Mutations in a minibinder against a bacterial JAB domain-containing protein

The target was a bacterial JAB domain-containing protein: MIAPEQVSRILLPRPNRQEILQHCERKLAGNYLPGEARDRRACGLVAGVQMEHTLDVKRIMELKRNVRDQEPYKTYMDRIMNQYAVPSKTPLSQRGWITDPVELKECCDRCDKDNLIILGTYHTHIVPWEHDPARDTPTRLDTVLARSSNLFSFIVSMVDQTRPIIRAFYEGSTEKETLIVIRDNHRLGTN

The starting binder, and first reference, was: DEDEDEDEDEDEEFEKEIRKIAEKIAEILVEKYGYTERQIRIFFGGLGKYFKHLINFLRRLRRRR

A model of the two together, with the target as the first chain:
């Protein structure tokens, strides 16, 4: 098995690609599940197996809960955001994200039980920028946050909802893009 | 807020505060939820926005034990 940064391609079965997009589309449309964060952005986990130079995606796991507004995280986040955050019309309680530790641990434990590794994360970019209208690459912040993670960053651009784009970058590095190959199950007459 | 060339030195106090918060959260993850170092990397490195200095903290935490 080779180092993840030497992987040459990621196989993404079409059903798994559709799971990512359906999650992102649902959140963007404001169709939130009970108890789910009321945030138009989406994020989640991509899990699978490595076969030499290929990552084979086997599972998409949506991350639904934001505990930013629960103690003790609320006190921490309110303090820092009151002091440093740029002014915004968005209420403070709706700014920032802390993944629910129970939710993430359950995802990790299920992957361990099923002999899957977490290959990376996905998240959406939904607002076009003047100098980056496609928003299909990592931001500098995405890169900084992913450094040393040994994870692929799957950037899902939803700025054009009729033409969503998914690209994968090792540790969020714009210089380390890995090819995504969409895989159909029709070889045996399925799909 | 959109340019990546903002002065990093002006954010030094912000990074110190974020680092302190991340360390408190990481301690909770280990002690209350039984997170491994790998799981903490997933929590902060793939999903967090400001928690880039945790590796040295985790190593110091493990040496204390």
């Amino acid at each position: 098995m080779i180092a993840p940064e030497q992987v040459s391609r990621i196989l993404l079965p079409r059903p798994n690609r559709q799971e990512i997009l359906q999650h992102c589309e649902r959140k963007l449309a404001g169709n939130y599940l009970p108890g789910e964060a009321r945030d138009r952005r989406a994020c989640g986990l991509v899990a699978g197996v490595q076969m030499e130079h290929t990552l084979d995606v086997k599972r998409i796991m949506e991350l639904k809960r934001n505990v930013r507004d629960q103690e003790p995280y609320k006190t921490y986040m309110d303090r820092i955001m009151n002091q440093y955050a740029v002014p915004s019309k968005t209420p403070l309680s709706q700014r920032g994200w802390i993944t629910d530790p129970v939710e993430l641990k359950e995802c990790c434990d299920r992957c361990d039980k099923d002999n899957l590794i977490i290959l990376g994360t996905y998240h959406t970019h939904i607002v076009p920028w003047e100098h980056d209208p496609a928003r299909d690459t990592p931001t500098r912040l995405d890169t900084v946050l992913a450094r040393s993670s040994n994870l692929f960053s799957f950037i899902v651009s939803m700025v054009d909802q009729t033409r969503p784009i998914i690209r994968a970058f090792y540790e969020g590095s714009t210089e380390k893009e890995t090819l995504i190959v969409i895989r159909d199950n029709h070889r045996l007459g399925t799909n | 807020d959109e340019d990546e060339d903002e002065d990093e030195d002006e954010d030094e106090e912000f990074e110190k505060e974020i680092r302190k918060i991340a360390e408190k959260i990481a301690e909770i993850l280990v002690e209350k939820y039984g997170y491994t170092e790998r799981q903490i990397r997933i929590f902060f490195g793939g999903l967090g926005k400001y928690f880039k200095h945790l590796i040295n903290f985790l190593r110091r935490l493990r040496r204390r034990r």

All structures and outcomes below were predicted by computation, and none was measured experimentally.

1. Introducing Ile21 to Val and Ile42 to Leu into the binder left its predicted affinity about the same. In binder helix 2, the smaller Val21 still lay against target Tyr76 and Ile80. In helix 3, Leu42 kept target Leu104 and Ile118 and also reached Leu151 as the pose shifted. Both sites appeared to tolerate an exchange of aliphatic side chains, and the reference was retained.

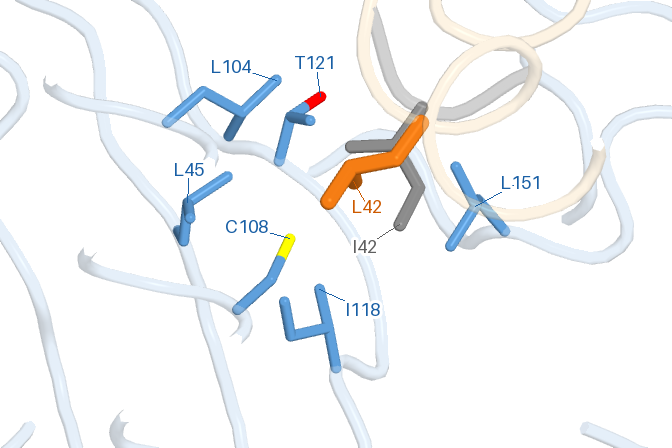
Ile42 to Leu among target Leu104, Ile118 and Leu151, with the old side chain gray, the new one orange and target residues blue. Dashes in these pictures mark polar contacts in a single prediction; only those that persist from model to model count as bonds in the text.

2. After Ile42 to Leu and Ile55 to Leu, the binder was predicted to bind tighter, and this variant became the reference. Leu42 again added target Leu151 to its hydrophobic contacts, while position 55, in helix 4, had no lasting target contact before or after. The pose shifted, but since Leu42 had brought no gain in variant 1, the contacts did not explain the improvement.

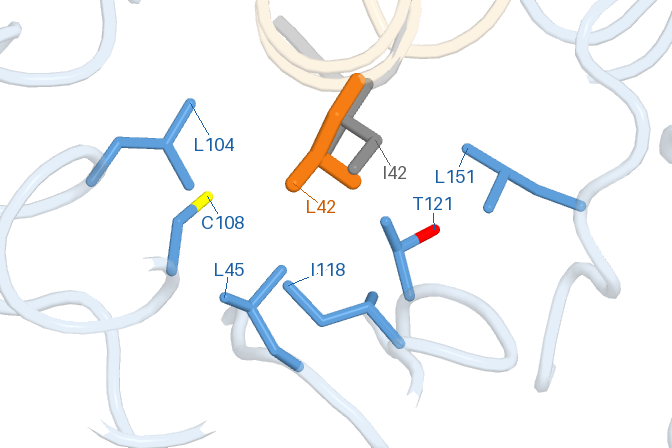
Ile42 to Leu, with target Leu104, Cys108, Ile118 and Leu151.

3. When Phe14 to Gln and Ile18 to Phe were introduced, the modelled complex was about as tight as before, and the reference stood. In helix 2, position 14 traded nonpolar contact with target Ile80 and Tyr84 for a backbone hydrogen bond to Arg79. The larger Phe18 kept target Ile80 and extended to Tyr76 and Arg79, possibly offsetting the lost ring.

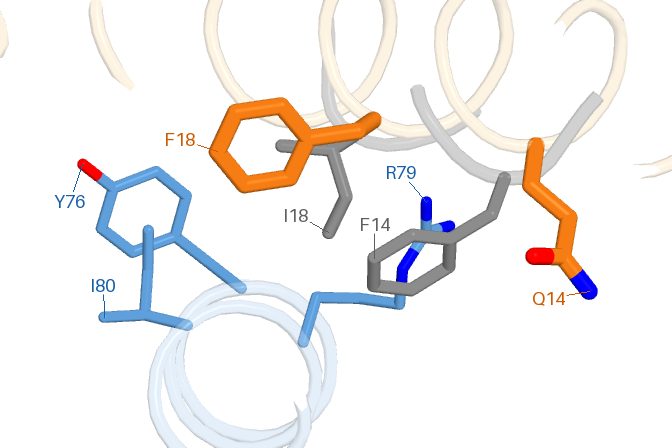
Ile18 to Phe and Phe14 to Gln near target Tyr76, Arg79 and Ile80, with the old binder superposed on the new pose.

4. For the variant with Asp11 to Ser and Gly46 to Met, predicted binding deteriorated, and the pair was dropped. Ser11, in helix 2, lost a marginal contact with target Tyr84. In helix 3, Gly46 had formed backbone hydrogen bonds with target Leu145 and Arg147, whereas Met46 rested against Leu63 and Thr121 in a shifted pose. In this background, the new packing may not have repaid the lost bonds.

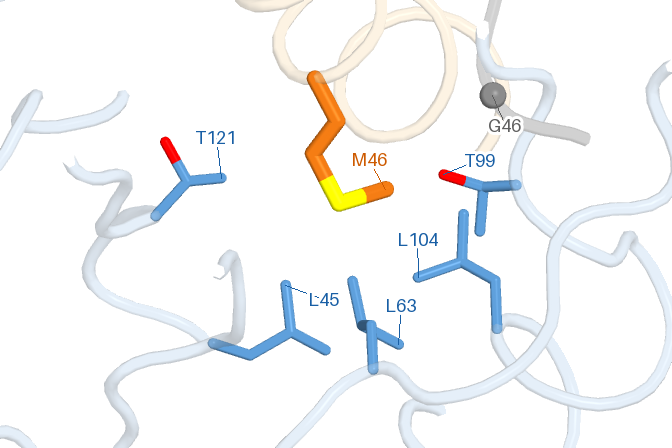
Gly46 to Met near target Leu63 and Thr121, with the old binder superposed on the new pose.

5. Asp11 to Trp and Gly45 to Tyr rendered the binder less potent in predicted binding, and neither was kept. Trp11 found no stable partner. In helix 3, Gly45 had only grazed target Leu145 and Ala146; Tyr45 pressed against these, Thr121, Ser149 and Leu151, and hydrogen-bonded to Ser153. The added contacts did not account for the decline, although fitting the bulky ring may have caused the accompanying shift in pose.

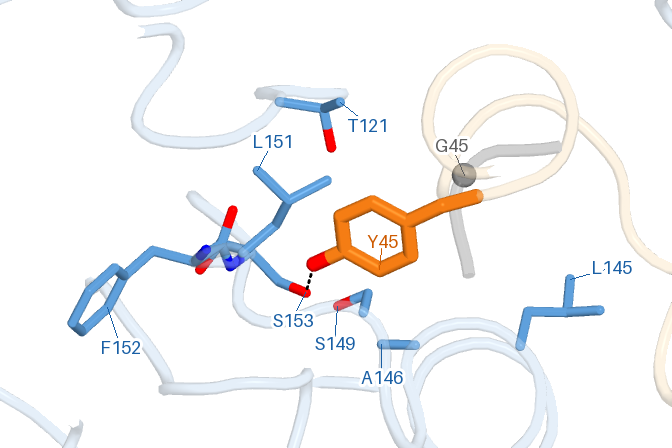
Gly45 to Tyr, with target Thr121, Leu145, Ala146, Ser149, Leu151 and Ser153.

6. With Asp11 to Glu, Ile28 to Phe and Tyr33 to Phe, the computed interaction was essentially unaffected, so the reference remained. Along helix 2, Glu11 brushed target Gln83, and position 28 exchanged packing against target Pro72 for a faint contact with Tyr73. Phe33 still covered target Pro101 and Val102, suggesting that the hydroxyl was dispensable. The pose shifted, with contacts both gained and lost elsewhere.

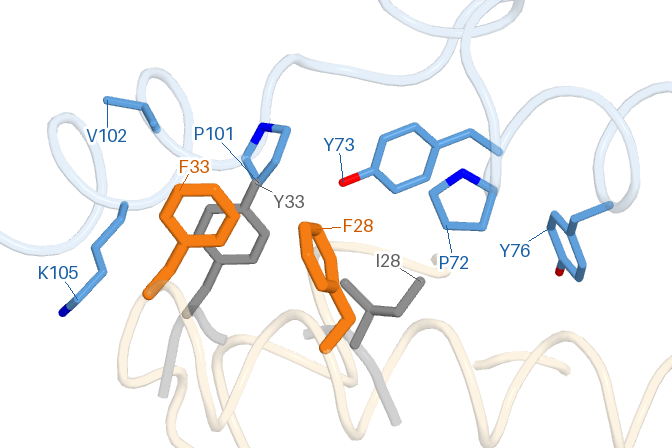
Tyr33 to Phe and Ile28 to Phe, with target Pro72, Tyr73, Pro101 and Val102.

7. Introducing Phe14 to Asn, Tyr33 to His and Leu47 to His raised the predicted affinity, giving a new reference. Position 14 left target Ile80 and Tyr84 to hydrogen-bond with Arg79 and Gln83, polar partners suited to an amide, and neighbouring binder Glu15 gained a hydrogen bond to target Tyr84. His33 kept target Pro101 but not Val102. In helix 3, position 47 replaced packing against target Leu145 with a backbone hydrogen bond to Arg147. The new polar contacts plausibly helped, but no single mutation could be credited.

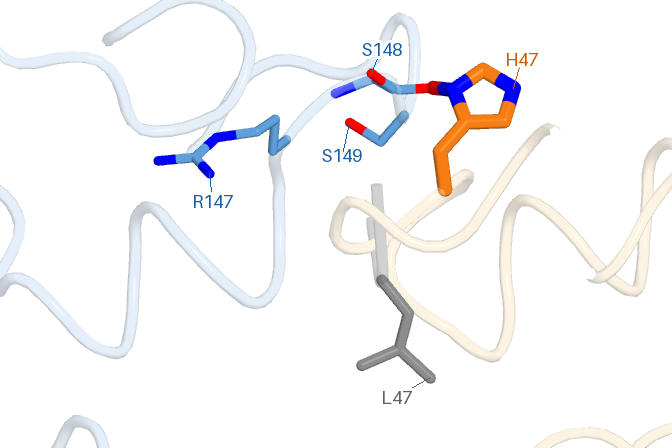
Leu47 to His beside target Arg147, Ser148 and Ser149, with the old binder superposed on the new pose.

8. After Glu10 to Asp and Lys16 to Arg, the binder was expected to bind as before, and neither mutation was carried forward. Both preserved charge at helix 2 positions that had no persistent target contact in either form. Binder Asp11 lost its contact with target Gln83 at no evident cost.

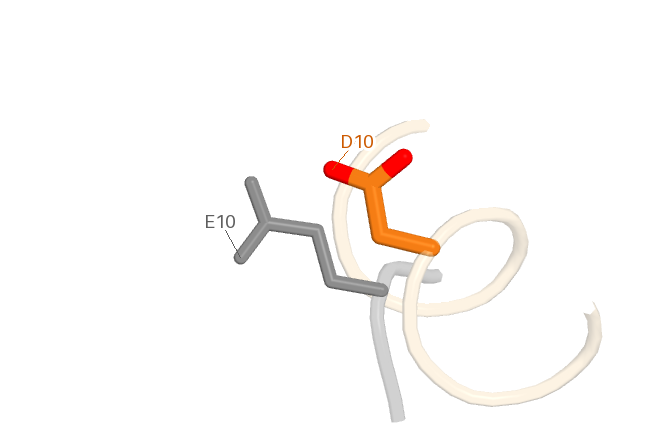
Glu10 to Asp, with no target residue near enough to be drawn.

9. When Asp11 to Glu, Glu17 to Ala and Ile25 to Glu were introduced into helix 2, the modelled complex was weaker, and the variant was discarded. Glu11 only skimmed target Gln83, while Ala17 maintained contact with Arg79. Ile25 had nestled among target Pro72, Tyr73 and Tyr76; Glu25 retained only Tyr73, to which it hydrogen-bonded. Binder Ile28 and His33 also lost target Pro72 and Pro101, respectively. A charge among these rings was the likeliest cause, though it was not tested alone.

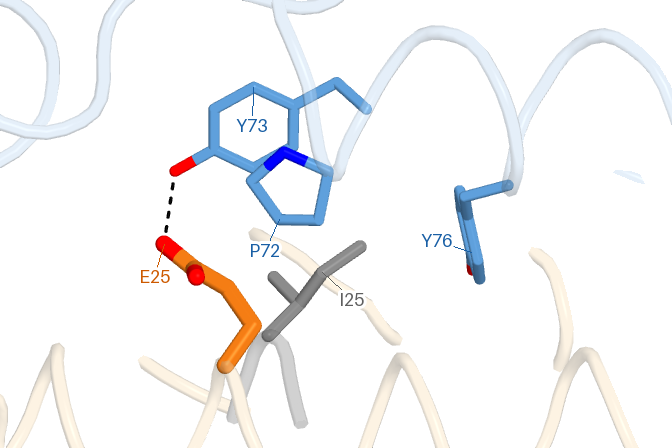
Ile25 to Glu, with target Pro72, Tyr73 and Tyr76.

10. For the variant with Arg38 to Glu and Phe43 to Leu, predicted binding worsened, leaving the reference in place. In helix 3, Glu38 gave up the salt bridge to target Asp112, whose charge it now shared. Phe43 had spanned target Tyr73, Ile98, Pro101 and Leu104, but the smaller Leu43 reached only Thr99 and Leu104, and binder Leu42 lost target Leu104. Reduced hydrophobic packing, charge reversal or both could have been responsible.

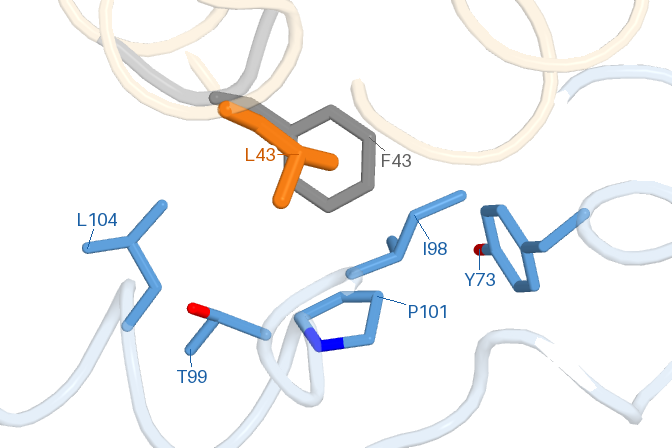
Phe43 to Leu, with target Tyr73, Ile98, Thr99, Pro101 and Leu104.

11. Ile21 to Val and Arg38 to Lys made the binder neither more nor less potent in predicted binding, and were not adopted. Val21 kept target Thr75 and Tyr76 and added Pro72. Lys38, although still positive, did not sustain the salt bridge to target Asp112. That bridge therefore seemed to contribute little, and its loss alone was unlikely to explain variant 10.

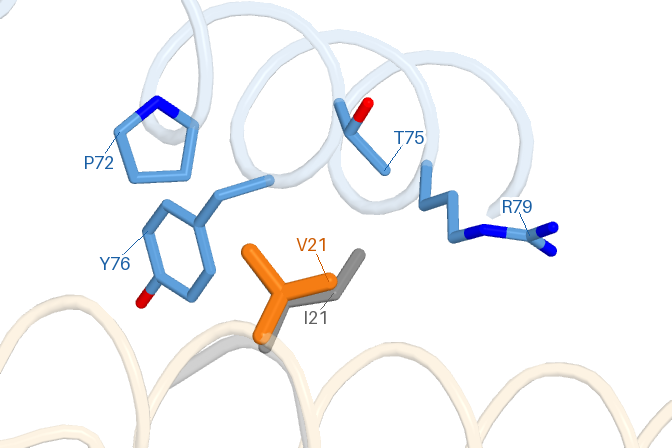
Ile21 to Val, with target Pro72, Thr75, Tyr76 and Arg79.

12. With Glu15 to Val, Ile28 to Tyr and Tyr35 to Trp, the computed interaction was strongly disfavoured, and the variant was rejected. Val15 could not reproduce the glutamate's hydrogen bonds to target Gln83 and Tyr84, and Tyr28 lost target Pro72. In the loop between helices 2 and 3, Trp35 lay against target Pro101, Leu104 and Lys105 but lacked the tyrosine's hydrogen bonds to the Pro101 and Lys105 backbone. Binder Gly34 and Gln39 also lost their bonds to target Lys105. These combined polar losses probably contributed to the large decline.

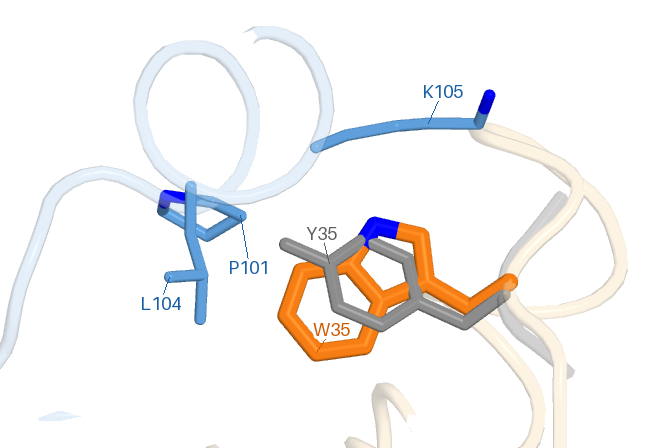
Tyr35 to Trp, with target Pro101, Leu104 and Lys105.

13. Introducing Arg38 to Gln and Leu42 to Ile kept the predicted affinity about level, and the reference was unchanged. Gln38 lost the salt bridge to target Asp112, while binder Gln39 gained a hydrogen bond to target Asp109. Ile42 held target Leu104 and Ile118 and exchanged Leu151 for Cys108, again suggesting that either isomer suited this hydrophobic patch.

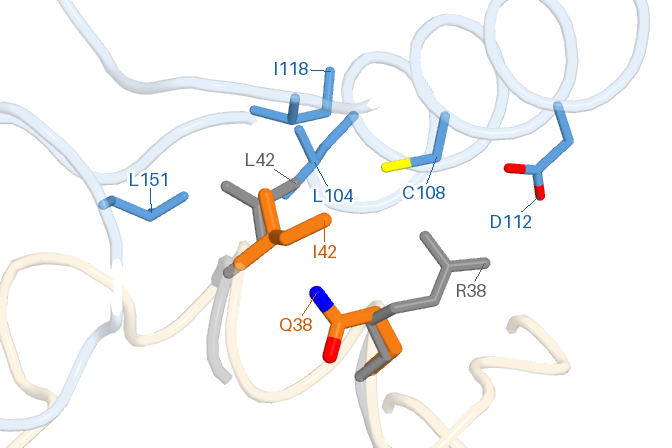
Leu42 to Ile and Arg38 to Gln, with target Leu104, Cys108, Asp112, Ile118 and Leu151.

14. After Asp11 to Asn, Leu29 to Asp and Gly34 to Asn, the binder was predicted to bind far more loosely, and none was retained. Asn11 had only slight contact with target Gln83. In helix 2, Asp29 hydrogen-bonded to target Tyr73 but set a charge against nonpolar Pro101, where leucine had rested. In the loop, Asn34 lost the glycine's backbone hydrogen bond to target Lys105. Binder Gln39 likewise lost its bond to that lysine, and Ile28 parted from target Pro72. Partial burial of a carboxylate and disturbance of the loop were both plausible causes.

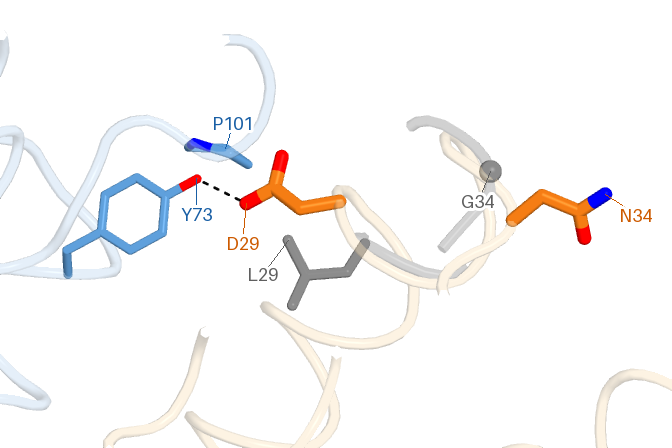
Leu29 to Asp and Gly34 to Asn, with target Tyr73 and Pro101.

15. When Gly46 to Met and Lys49 to Glu were introduced, the modelled complex was tighter, and this variant became the reference. Gly46 had scarcely met target Ser148 and Ser149, whereas Met46 settled against Leu45, Leu104 and Thr121. In the following loop, position 49 exchanged a glancing contact with target Tyr84 for a salt bridge with Arg147. Binder His47 gained contacts with target Tyr76, Trp97 and Ile98. Unlike in variant 4, Gly46 had no backbone bonds to forfeit, and His47 and Glu49 were present; any of these differences might explain the opposite outcome.

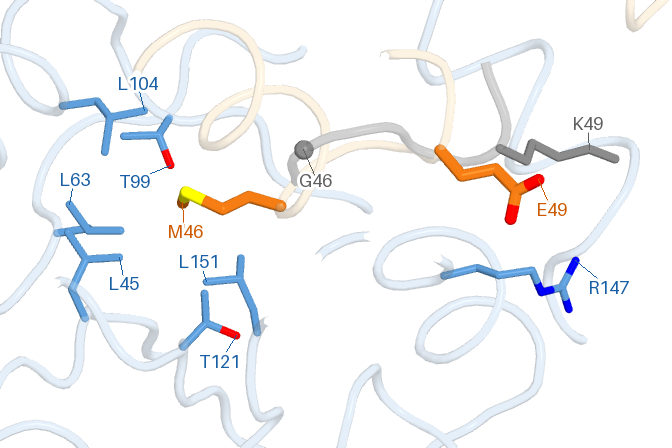
Gly46 to Met and Lys49 to Glu near target Leu45, Leu104, Thr121 and Arg147, with the old binder superposed on the new pose.

Variant 15 was the best design overall, with a confidently modelled interface and far better predicted binding than the start. It carried Phe14 to Asn, Tyr33 to His, Ile42 to Leu, Gly46 to Met, Leu47 to His, Lys49 to Glu and Ile55 to Leu.

Its sequence was: DEDEDEDEDEDEENEKEIRKIAEKIAEILVEKHGYTERQIRLFFGMHGEYFKHLLNFLRRLRRRR

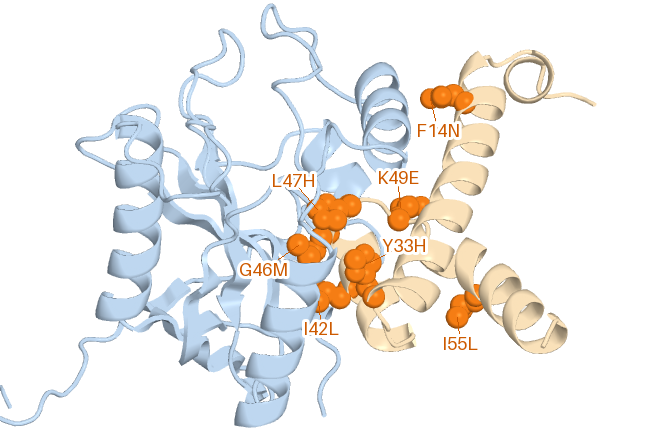
The final complex, with the target pale blue, the binder pale orange and side chains that differ from the start as orange spheres.

Against this target, the predictions favoured a hydrophobic centre built from two binder helices. Aliphatic side chains at binder positions 18, 21, 25, 28 and 29 covered target Pro72, Tyr73, Tyr76, Ile80 and Pro101, with Val tolerated at 21 and Phe at 18 or 28. Binder Phe43 and either Leu or Ile at 42 occupied the patch around target Leu104, joined by Met46 when His47 and Glu49 accompanied it.

Around this centre, they favoured matched polar groups: binder Asn14 and Glu15 facing target Arg79, Gln83 and Tyr84, Tyr35 bonding to the target backbone at Pro101, His47 bonding to target Trp97 and Thr99, and an acid at 49 opposite target Arg147. The salt bridge from binder Arg38 appeared optional. The binder features to avoid, each inferred from variants with several mutations, were acids at 25 or 29, a bulky ring at 45, replacement of Gly34 or Tyr35, loss of hydrogen bonding at 15, and a smaller residue at 43 combined with an acid at 38.